Student: What makes this site hard for an antibody? I see positive and negative side chains, tyrosines and small greasy patches, all close together.

Tutor: That mixture is the problem. A binder must pair charges, satisfy polar groups and cover nonpolar patches at once. The target is the GOLD domain-containing protein from Paenibacillus sp. MY03, perhaps only one domain of it. Every structure and affinity change we discuss is a model's prediction, not a laboratory observation.

Student: Here are the sequences, with residues numbered sequentially along each chain.
Target: MLLMSGGAKNYFGELSFRKGETFKISVVSENDVELEIGILSITTEQVFSDIVKSGEGEFTITIPEAGEYRIYVSDKDEQSTNFVMKLSKAIEGPIV
Starting antibody: VH: QVQLVESGGGVVQPGGSLRLSCAASGFTFENIDLHWVRQVPGKGLEWVAIIRLGSSHKYYADSVQGRFTISRDNSKKTLFLRMNSLRAEDTAVYYCAKLDVRTLGLAYWGQGTLVTVSS VL: DIQMTQSPSTLSASVGDRVTITCRASQGIYNDLAWYQQKPGKAPKLLIYKASSLQSGVPSRFSGSGSGTEFTLTITSLQPEDFATYYCQQGNLKSTFGQGTKVEIK

Predicted structure:
Amino acid sequence: MLLMSGGAKNYFGELSFRKGETFKISVVSENDVELEIGILSITTEQVFSDIVKSGEGEFTITIPEAGEYRIYVSDKDEQSTNFVMKLSKAIEGPIV
Amino acid sequence: QVQLVESGGGVVQPGGSLRLSCAASGFTFENIDLHWVRQVPGKGLEWVAIIRLGSSHKYYADSVQGRFTISRDNSKKTLFLRMNSLRAEDTAVYYCAKLDVRTLGLAYWGQGTLVTVSS
Amino acid sequence: DIQMTQSPSTLSASVGDRVTITCRASQGIYNDLAWYQQKPGKAPKLLIYKASSLQSGVPSRFSGSGSGTEFTLTITSLQPEDFATYYCQQGNLKSTFGQGTKVEIK
Repeated sequence: MLLMSGGAKNYFGELSFRKGETFKISVVSENDVELEIGILSITTEQVFSDIVKSGEGEFTITIPEAGEYRIYVSDKDEQSTNFVMKLSKAIEGPIV
Repeated sequence: QVQLVESGGGVVQPGGSLRLSCAASGFTFENIDLHWVRQVPGKGLEWVAIIRLGSSHKYYADSVQGRFTISRDNSKKTLFLRMNSLRAEDTAVYYCAKLDVRTLGLAYWGQGTLVTVSS
Repeated sequence: DIQMTQSPSTLSASVGDRVTITCRASQGIYNDLAWYQQKPGKAPKLLIYKASSLQSGVPSRFSGSGSGTEFTLTITSLQPEDFATYYCQQGNLKSTFGQGTKVEIK
């Protein structure tokens, strides 16, 4: 479980995946703010994400290519918000 | 290889407007945070603005909020800074910079373009 | 906004000296701190990221330490090419730089 202030960070953590692995992010924010959540490939800089509009939602992906990724989050509002994420795989490296 | 090239600097009167461009290559332009950073000659670095990846989310330093607009054209791989209501204190070299997603630092910078605001 | 304060503003040193530059954040930033070197007429160069990680291609005489609000850049044996101005930067939403530290060779 990860508590964060939204809108301040785009990328955090580091995950290694194999091709075909399934990964899920569940998020709940303090407010009904719009969040974009997903992952970013460190190698290709490609983003895979979805928009969560009502402060609660999930992002799920079957990993298209093996490699290193970061958790991606963007606060679609220009206000900070706190949120909690649950990840189906543990991350490595500093969260903040 | 990542390249960033600023252009559009010049001399402008107080209250005037100017648009800077930053031509980019060597990375997936639309998926990366891009920044403007300025430096008054002989002084320190001042962060100016950011445009977030894949979105229209934009943030500005308080000193430029409401006067400057960051934008990008993904088809032309070009970042812009539109500067309105220019003041003498806006005189600076303006750099564009790209976030490096491995380090989360600004690892790539252009050469800068000089903006002079003077009567 | 988070303010970054560097000290000293100017530092005179000889080749071979150990040089220490400090950076203080107005509020906690954990390790979201980078150090840059800038030489006259050039764009800044990233030296240190995440407070203590050395950027690729940067000599090992450079090191960073600290977390929270206090951070240090150290050069353990100053070389002639290290004459430059150094900046810290916090990487939050509205990023901010310290005012810089000019390192002058005696």

Student: The first design carries heavy-chain p.Asp33Glu and p.Lys58Thr. In CDR-H1, Asp33 hydrogen-bonds to target Asn10 and Tyr11 and packs against Tyr11. Lys58, by CDR-H2, has no steady target contact. What happens?

Tutor: The pair is predicted to bind much more tightly and becomes the template. Glu33 keeps its bond and packing to Tyr11 but loses Asn10, while Thr58 still touches nothing steadily. Elsewhere, heavy-chain His57 gains a bond to Ser74. Glutamate preserves the acid on a longer side chain, but these contacts don't fully explain so large a gain, and the two mutations can't be separated.

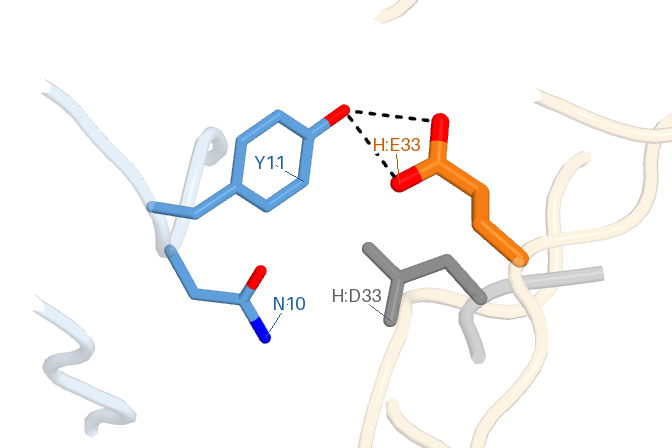
Heavy-chain p.Asp33Glu beside target Asn10 and Tyr11, with the old side chain gray, the new one orange and the target's residues blue. Dashes in these pictures mark polar contacts in a single prediction; the text follows the consensus of the predictions, so the two can differ.

Student: Next come heavy-chain p.Arg52Asn and p.Arg102His with light-chain p.Asn92Tyr. What do the old residues do?

Tutor: In CDR-H2, the Arg52 side chain bonds to the backbone of target Ala8 and lies against Lys9. In CDR-H3, Arg102 packs on Ile42, forms a salt bridge with Glu68 and makes a backbone bond to Arg70. Light-chain Asn92, in CDR-L3, only grazes Lys9. This design is predicted to bind far more weakly, so the template stays. Asn52 merely brushes Tyr11, His102 loses Glu68, and Tyr92 finds no steady partner. The binder also shifts, and light-chain Asp32 loses its salt bridge with Lys9. Lost charge pairing is a likely contributor.

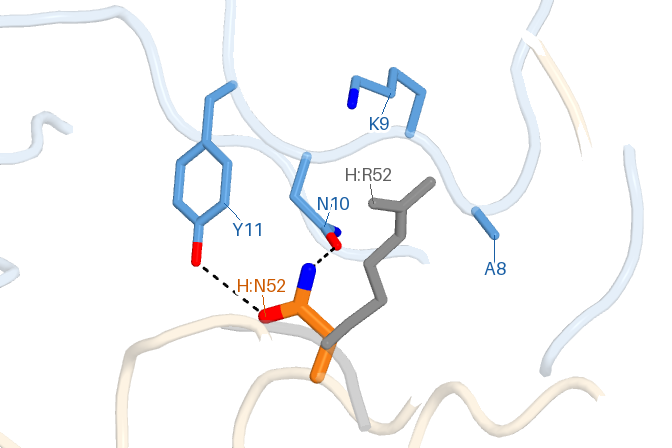
Heavy-chain p.Arg52Asn near target Ala8, Lys9, Asn10 and Tyr11.

Student: What about two CDR-H3 mutations, heavy-chain p.Lys98Arg and p.Leu104Tyr? Lys98 forms a salt bridge with target Glu45, and Leu104 packs on Tyr11 and Arg70.

Tutor: Together they are expected to reduce affinity sharply, and the template is unchanged. The model can't place this binder reliably, so there are no new contacts to read. Arg98 keeps the positive charge, so charge loss isn't the explanation; the bulkier, more polar Tyr104 may fit poorly where leucine packs.

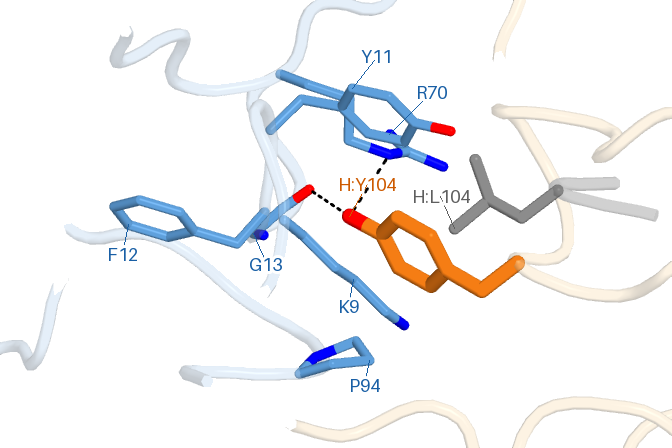
Heavy-chain p.Leu104Tyr near target Tyr11, Arg70 and Pro94.

Student: Now heavy-chain p.Arg52Glu, p.Gly54Trp and p.Val101Ile. Arg52 holds the Ala8 backbone and packs on Lys9; its CDR-H2 neighbour Gly54 has no steady contact. Val101, in CDR-H3, packs on Leu40, Ile42 and Glu45 and makes a backbone bond to Arg70.

Tutor: The combination is expected to hurt badly, and the template remains. Again the predicted placement is too uncertain to describe new contacts. Tryptophan is vastly larger than glycine, so crowding is plausible, but nothing here isolates it.

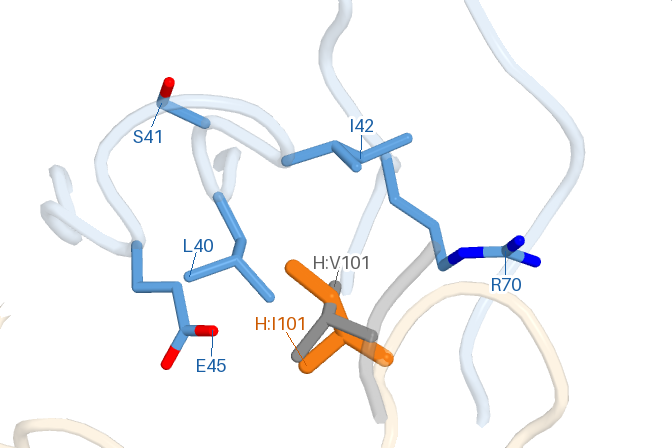
Heavy-chain p.Val101Ile near target Leu40, Ile42, Glu45 and Arg70.

Student: Then consider heavy-chain p.Arg102Ala with light-chain p.Asp32Asn and p.Asn92Thr. Arg102 pairs with Glu68, light-chain Asp32 in CDR-L1 pairs with Lys9, and Asn92 has only a glancing touch on Lys9.

Tutor: A large loss of affinity is predicted, and the template stands. No trustworthy arrangement emerges for the new side chains. Still, neither alanine nor asparagine carries a charge, so both salt bridges would be forfeited, which probably matters.

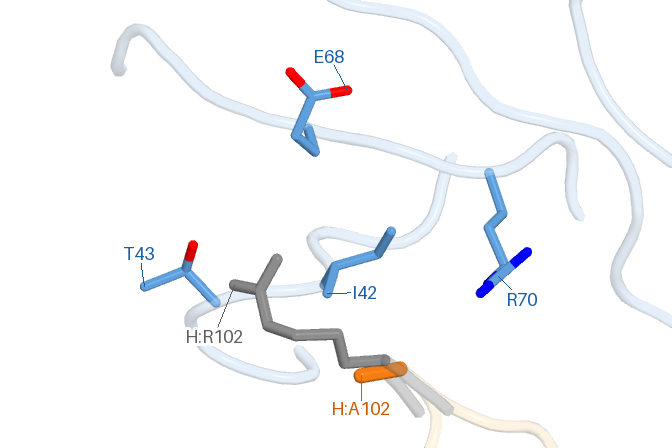
Heavy-chain p.Arg102Ala near target Ile42, Glu68 and Arg70.

Student: How does heavy-chain p.Thr103Asp fare with light-chain p.Gly91Asn and p.Asn92Gly? Thr103, in CDR-H3, lacks a steady contact, while Gly91 and Asn92, in CDR-L3, only skim Lys9.

Tutor: That design is predicted to bind far more weakly and is set aside. Its placement is unreliable, and the old contacts don't say which mutation does the damage. Asp103 does add a negative charge, which may be unwelcome.

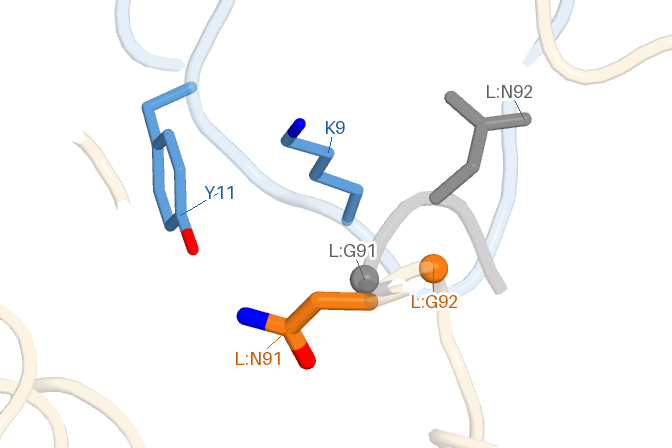
Light-chain p.Gly91Asn and p.Asn92Gly near target Lys9 and Tyr11, laid onto the earlier design's pose.

Student: Here is a single mutation: heavy-chain p.Leu53Ser in CDR-H2. Leu53 packs on Tyr11, Leu40 and Tyr72, and its backbone bonds to Asn10.

Tutor: It is expected to enhance affinity, and it becomes the template. Ser53 keeps the backbone bond to Asn10, adds one to Ser74, and hydrogen-bonds to Tyr72. The binder shifts, so heavy-chain Thr28 now reaches Thr44 and Glu45, though Glu33 loses its side-chain bond to Tyr11. A small polar residue seems to suit these polar neighbours.

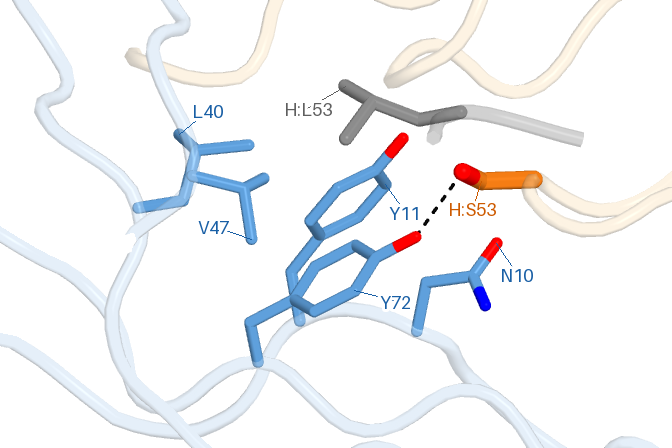
Heavy-chain p.Leu53Ser near target Asn10, Tyr11, Leu40 and Tyr72.

Student: Next are heavy-chain p.Phe27Lys, p.Thr28Arg and p.Ser53Asn. In CDR-H1, Phe27 hardly meets Glu45, while Thr28 bonds to Thr44 and Glu45 and packs on Glu45. Ser53 has the contacts you just described.

Tutor: This one is predicted to bind more weakly, leaving the template in place. Lys27 has no steady contact, Arg28 packs only on Thr44, and Asn53 swaps its earlier bonds for one to Tyr11. The binder shifts too. Positive charge near Glu45 sounds attractive, but neither new side chain uses it here, perhaps because both are long and flexible.

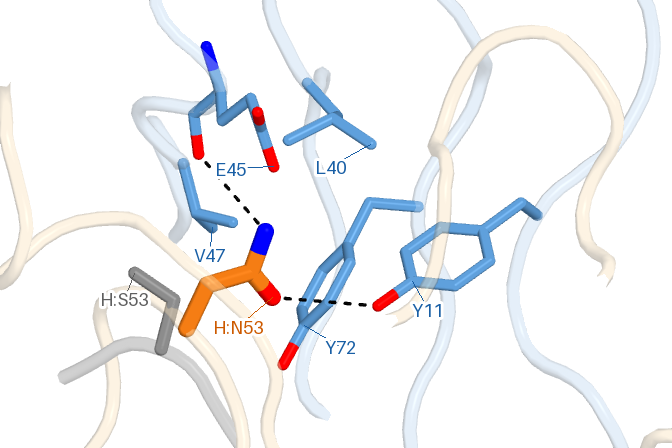
Heavy-chain p.Ser53Asn near target Tyr11, Leu40 and Tyr72, with the old binder laid onto the new pose.

Student: What do heavy-chain p.Gly54Ile and p.Val101Leu do? Gly54 lightly touches Tyr72, Ser74 and Lys76. Val101 packs on Tyr11, Leu40 and Ile42, with its backbone bonded to Arg70.

Tutor: They are expected to hurt substantially, so the template is kept. Leu101 retains those contacts and adds Glu45, while Ile54 packs on Val47. However, backbone bonds from Asn31 and Glu33 to Tyr11, and from Ser53 to Asn10, disappear. Bulk at position 54 may disturb the loop, though the pair was tested together.

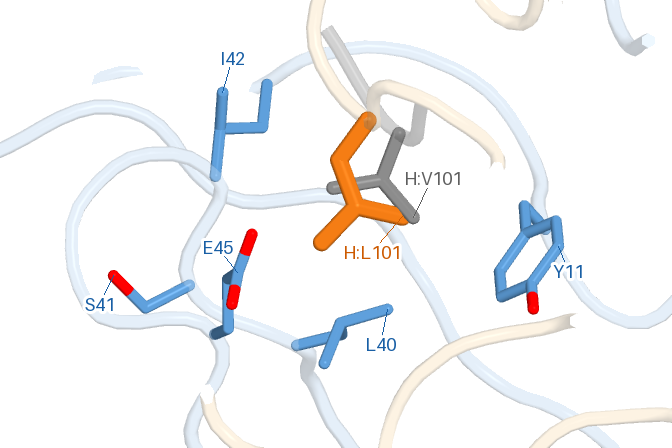
Heavy-chain p.Val101Leu near target Tyr11, Leu40, Ile42 and Glu45.

Student: Let's take heavy-chain p.Thr28Ile with light-chain p.Gly91Asn and p.Asn92Gly. Thr28 bonds to the Thr44 backbone and to Glu45, Gly91 skims Lys9, and Asn92 has no steady contact.

Tutor: The trio is predicted to bind more tightly and becomes the template. Ile28 gives up Thr44, keeps its backbone bond to Glu45, and packs on Glu45 and Gln46. Asn91 gains a backbone bond to Lys9, Gly92 just reaches Lys9, and Arg102 pairs with Glu68. Isoleucine's larger nonpolar surface may help, but credit belongs to the combination. The same light-chain pair appeared in the losing design with Asp103, on an earlier template, so it is evidently not harmful in every setting.

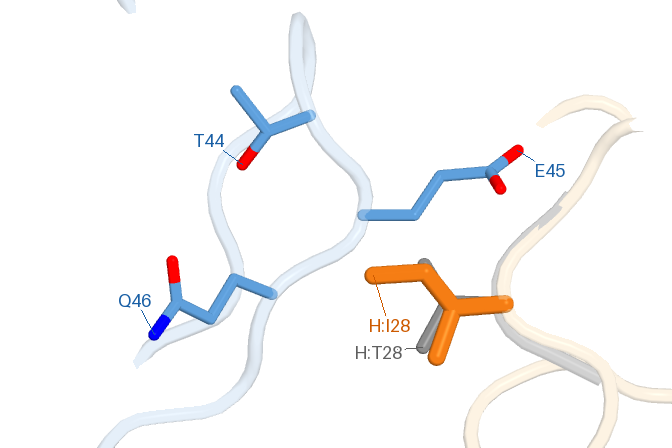
Heavy-chain p.Thr28Ile near target Thr44, Glu45 and Gln46.

Student: How about heavy-chain p.Phe27Ile and p.Arg52Pro? Phe27 only grazes Glu45, and Arg52 bonds to the Ala8 backbone.

Tutor: A severe drop in affinity is predicted, and the template holds. Neither new residue has a steady contact. The binder moves, and Ile28 loses Glu45 and Gln46. Proline's side chain can't replace arginine's charge or hydrogen bond, a likely part of the loss.

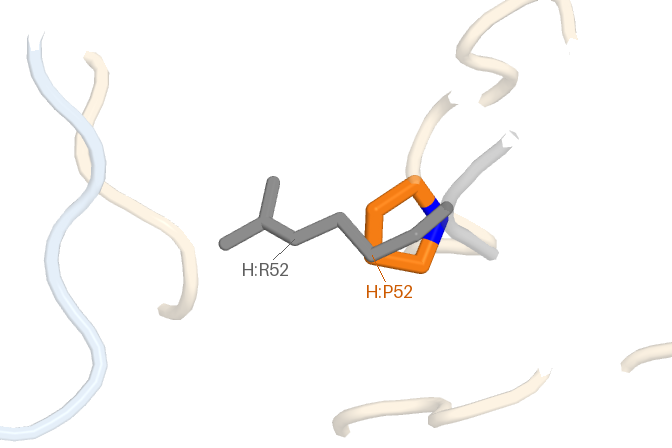
Heavy-chain p.Arg52Pro, with the old binder laid onto the new pose and no target residue close enough to be drawn.

Student: And heavy-chain p.Ile28Asn with p.Leu99Phe? Ile28 holds Glu45 and Gln46, and Leu99 in CDR-H3 packs on Tyr11.

Tutor: The pair is expected to reduce affinity, so the template persists. Asn28 adds a side-chain bond to the Glu45 backbone but loses Gln46. Phe99 still packs on Tyr11, yet Leu104 no longer does, and Arg102 loses Glu68. Polar asparagine probably gives up useful nonpolar packing.

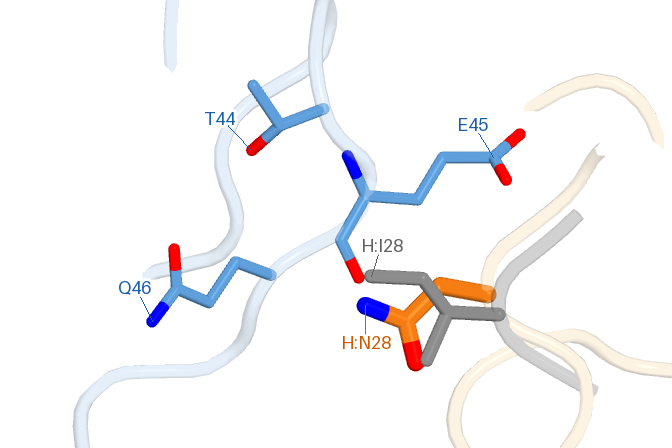
Heavy-chain p.Ile28Asn near target Thr44, Glu45 and Gln46.

Student: Position 53 returns with heavy-chain p.Ser53Asn and light-chain p.Asn91Arg. Ser53 bonds to Asn10, Ser74 and Tyr72; Asn91 makes a backbone bond to Lys9.

Tutor: This design is predicted to bind more weakly, and the template stays. Asn53 keeps Asn10 and Tyr72 but loses Ser74, and Gly54 loses its backbone bonds to Ser74 and Lys76. Arg91 has no steady contact, plausibly because its positive charge is repelled by Lys9.

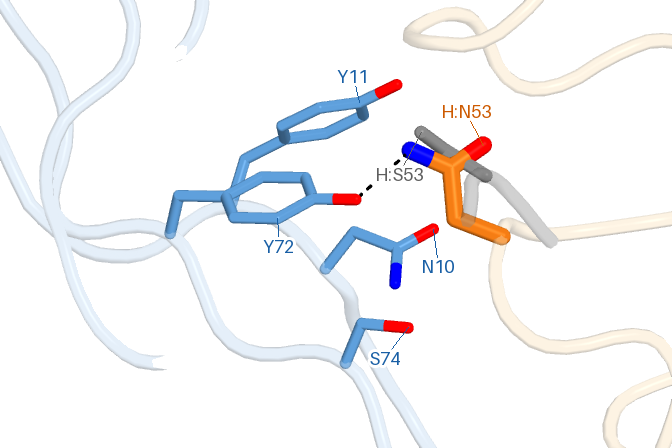
Heavy-chain p.Ser53Asn near target Asn10, Tyr11, Tyr72 and Ser74.

Student: What follows from heavy-chain p.Gly54Asn and light-chain p.Leu93His? Gly54's backbone bonds to Ser74 and Lys76, while Leu93, in CDR-L3, only brushes Gly7 and Ala8.

Tutor: Much weaker binding is predicted, and the template is retained. His93 bonds to the Gly7 backbone and packs on Gly7 and Asp75, but Asn54 swaps its backbone bonds for packing on Val47. The binder shifts, and Ile28 loses Glu45 and Gln46. The side chain added at 54 may be what the loop can't accommodate.

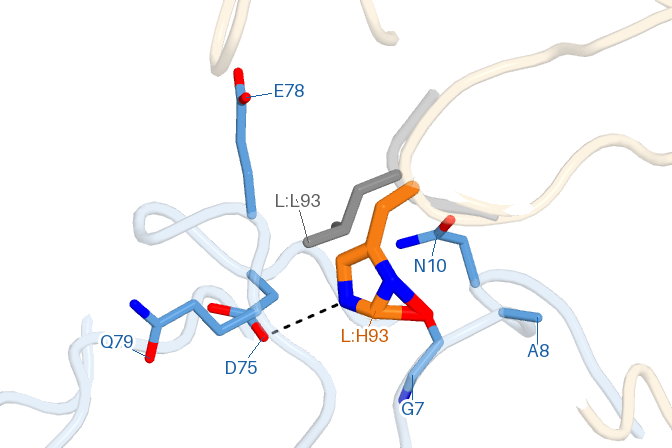
Light-chain p.Leu93His near target Gly7, Ala8 and Asp75, with the old binder laid onto the new pose.

Student: Now heavy-chain p.Phe27Ser alone. Phe27 scarcely meets Glu45, so does it matter?

Tutor: It does: the mutation is expected to hurt severely, and the template stands. Ser27 has no steady contact, the binder shifts, Ile28 loses its bond and packing to Glu45, and Asn31 loses its backbone bond to Tyr11. Direct contact can't explain this, so the large aromatic ring probably supports the loop.

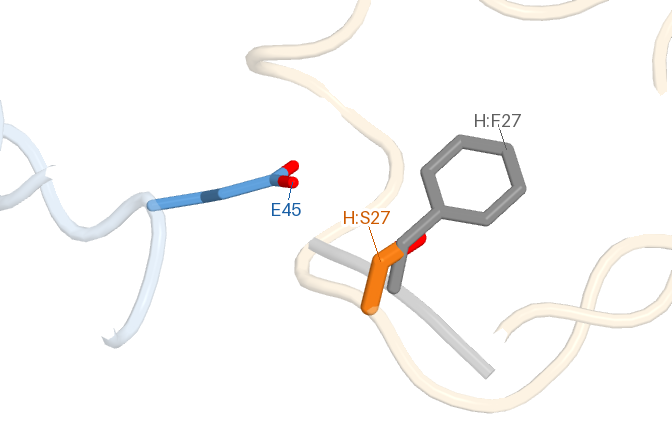
Heavy-chain p.Phe27Ser near target Glu45.

Student: Which design ends up best?

Tutor: The one with heavy-chain Ile28, Glu33, Ser53 and Thr58 and light-chain Asn91 and Gly92. It is predicted to bind far more tightly than the starting antibody.
Best design: VH: QVQLVESGGGVVQPGGSLRLSCAASGFIFENIELHWVRQVPGKGLEWVAIIRSGSSHTYYADSVQGRFTISRDNSKKTLFLRMNSLRAEDTAVYYCAKLDVRTLGLAYWGQGTLVTVSS VL: DIQMTQSPSTLSASVGDRVTITCRASQGIYNDLAWYQQKPGKAPKLLIYKASSLQSGVPSRFSGSGSGTEFTLTITSLQPEDFATYYCQQNGLKSTFGQGTKVEIK

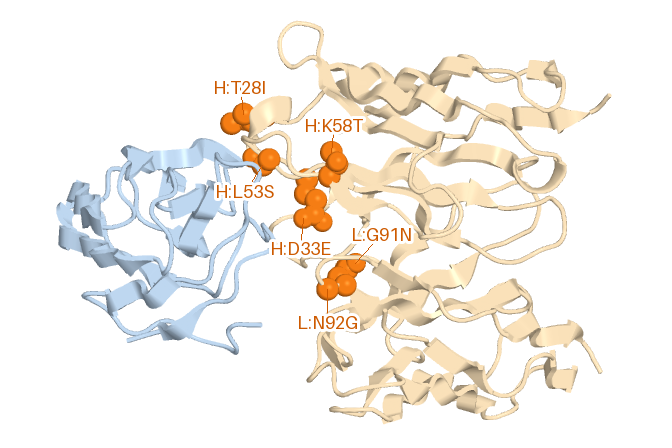
The whole final complex, with the target pale blue, the binder pale orange and the side chains that differ from the start shown as orange spheres.

Student: So what does this target want from a binder?

Tutor: The predictions favor matched charges around the rim: heavy-chain Lys98 for Glu45, Arg102 for Glu68, and light-chain Asp32 for Lys9. Heavy-chain Arg52 should also stay, since asparagine, glutamate and proline all appear in much weaker designs, though never alone.

In CDR-H1, keep aromatic Phe27; its loss to serine is the clearest single warning. Position 28 seems to prefer nonpolar isoleucine over arginine or asparagine, and Glu33 belongs to a strongly favored pair. In CDR-H2, small, polar Ser53 improves on leucine by itself, while asparagine there appears only in weaker combinations. Leave Gly54 without a side chain: tryptophan, isoleucine and asparagine all accompany large losses.

In CDR-H3, nonpolar Val101, Leu99 and Leu104 cover Tyr11 and its neighbours, and no replacement tried there comes with a gain. On the light chain, avoid adding positive charge at position 91, facing Lys9. Most of these lessons come from combined mutations, so only those for Phe27Ser and Leu53Ser stand on their own, and even they remain predictions.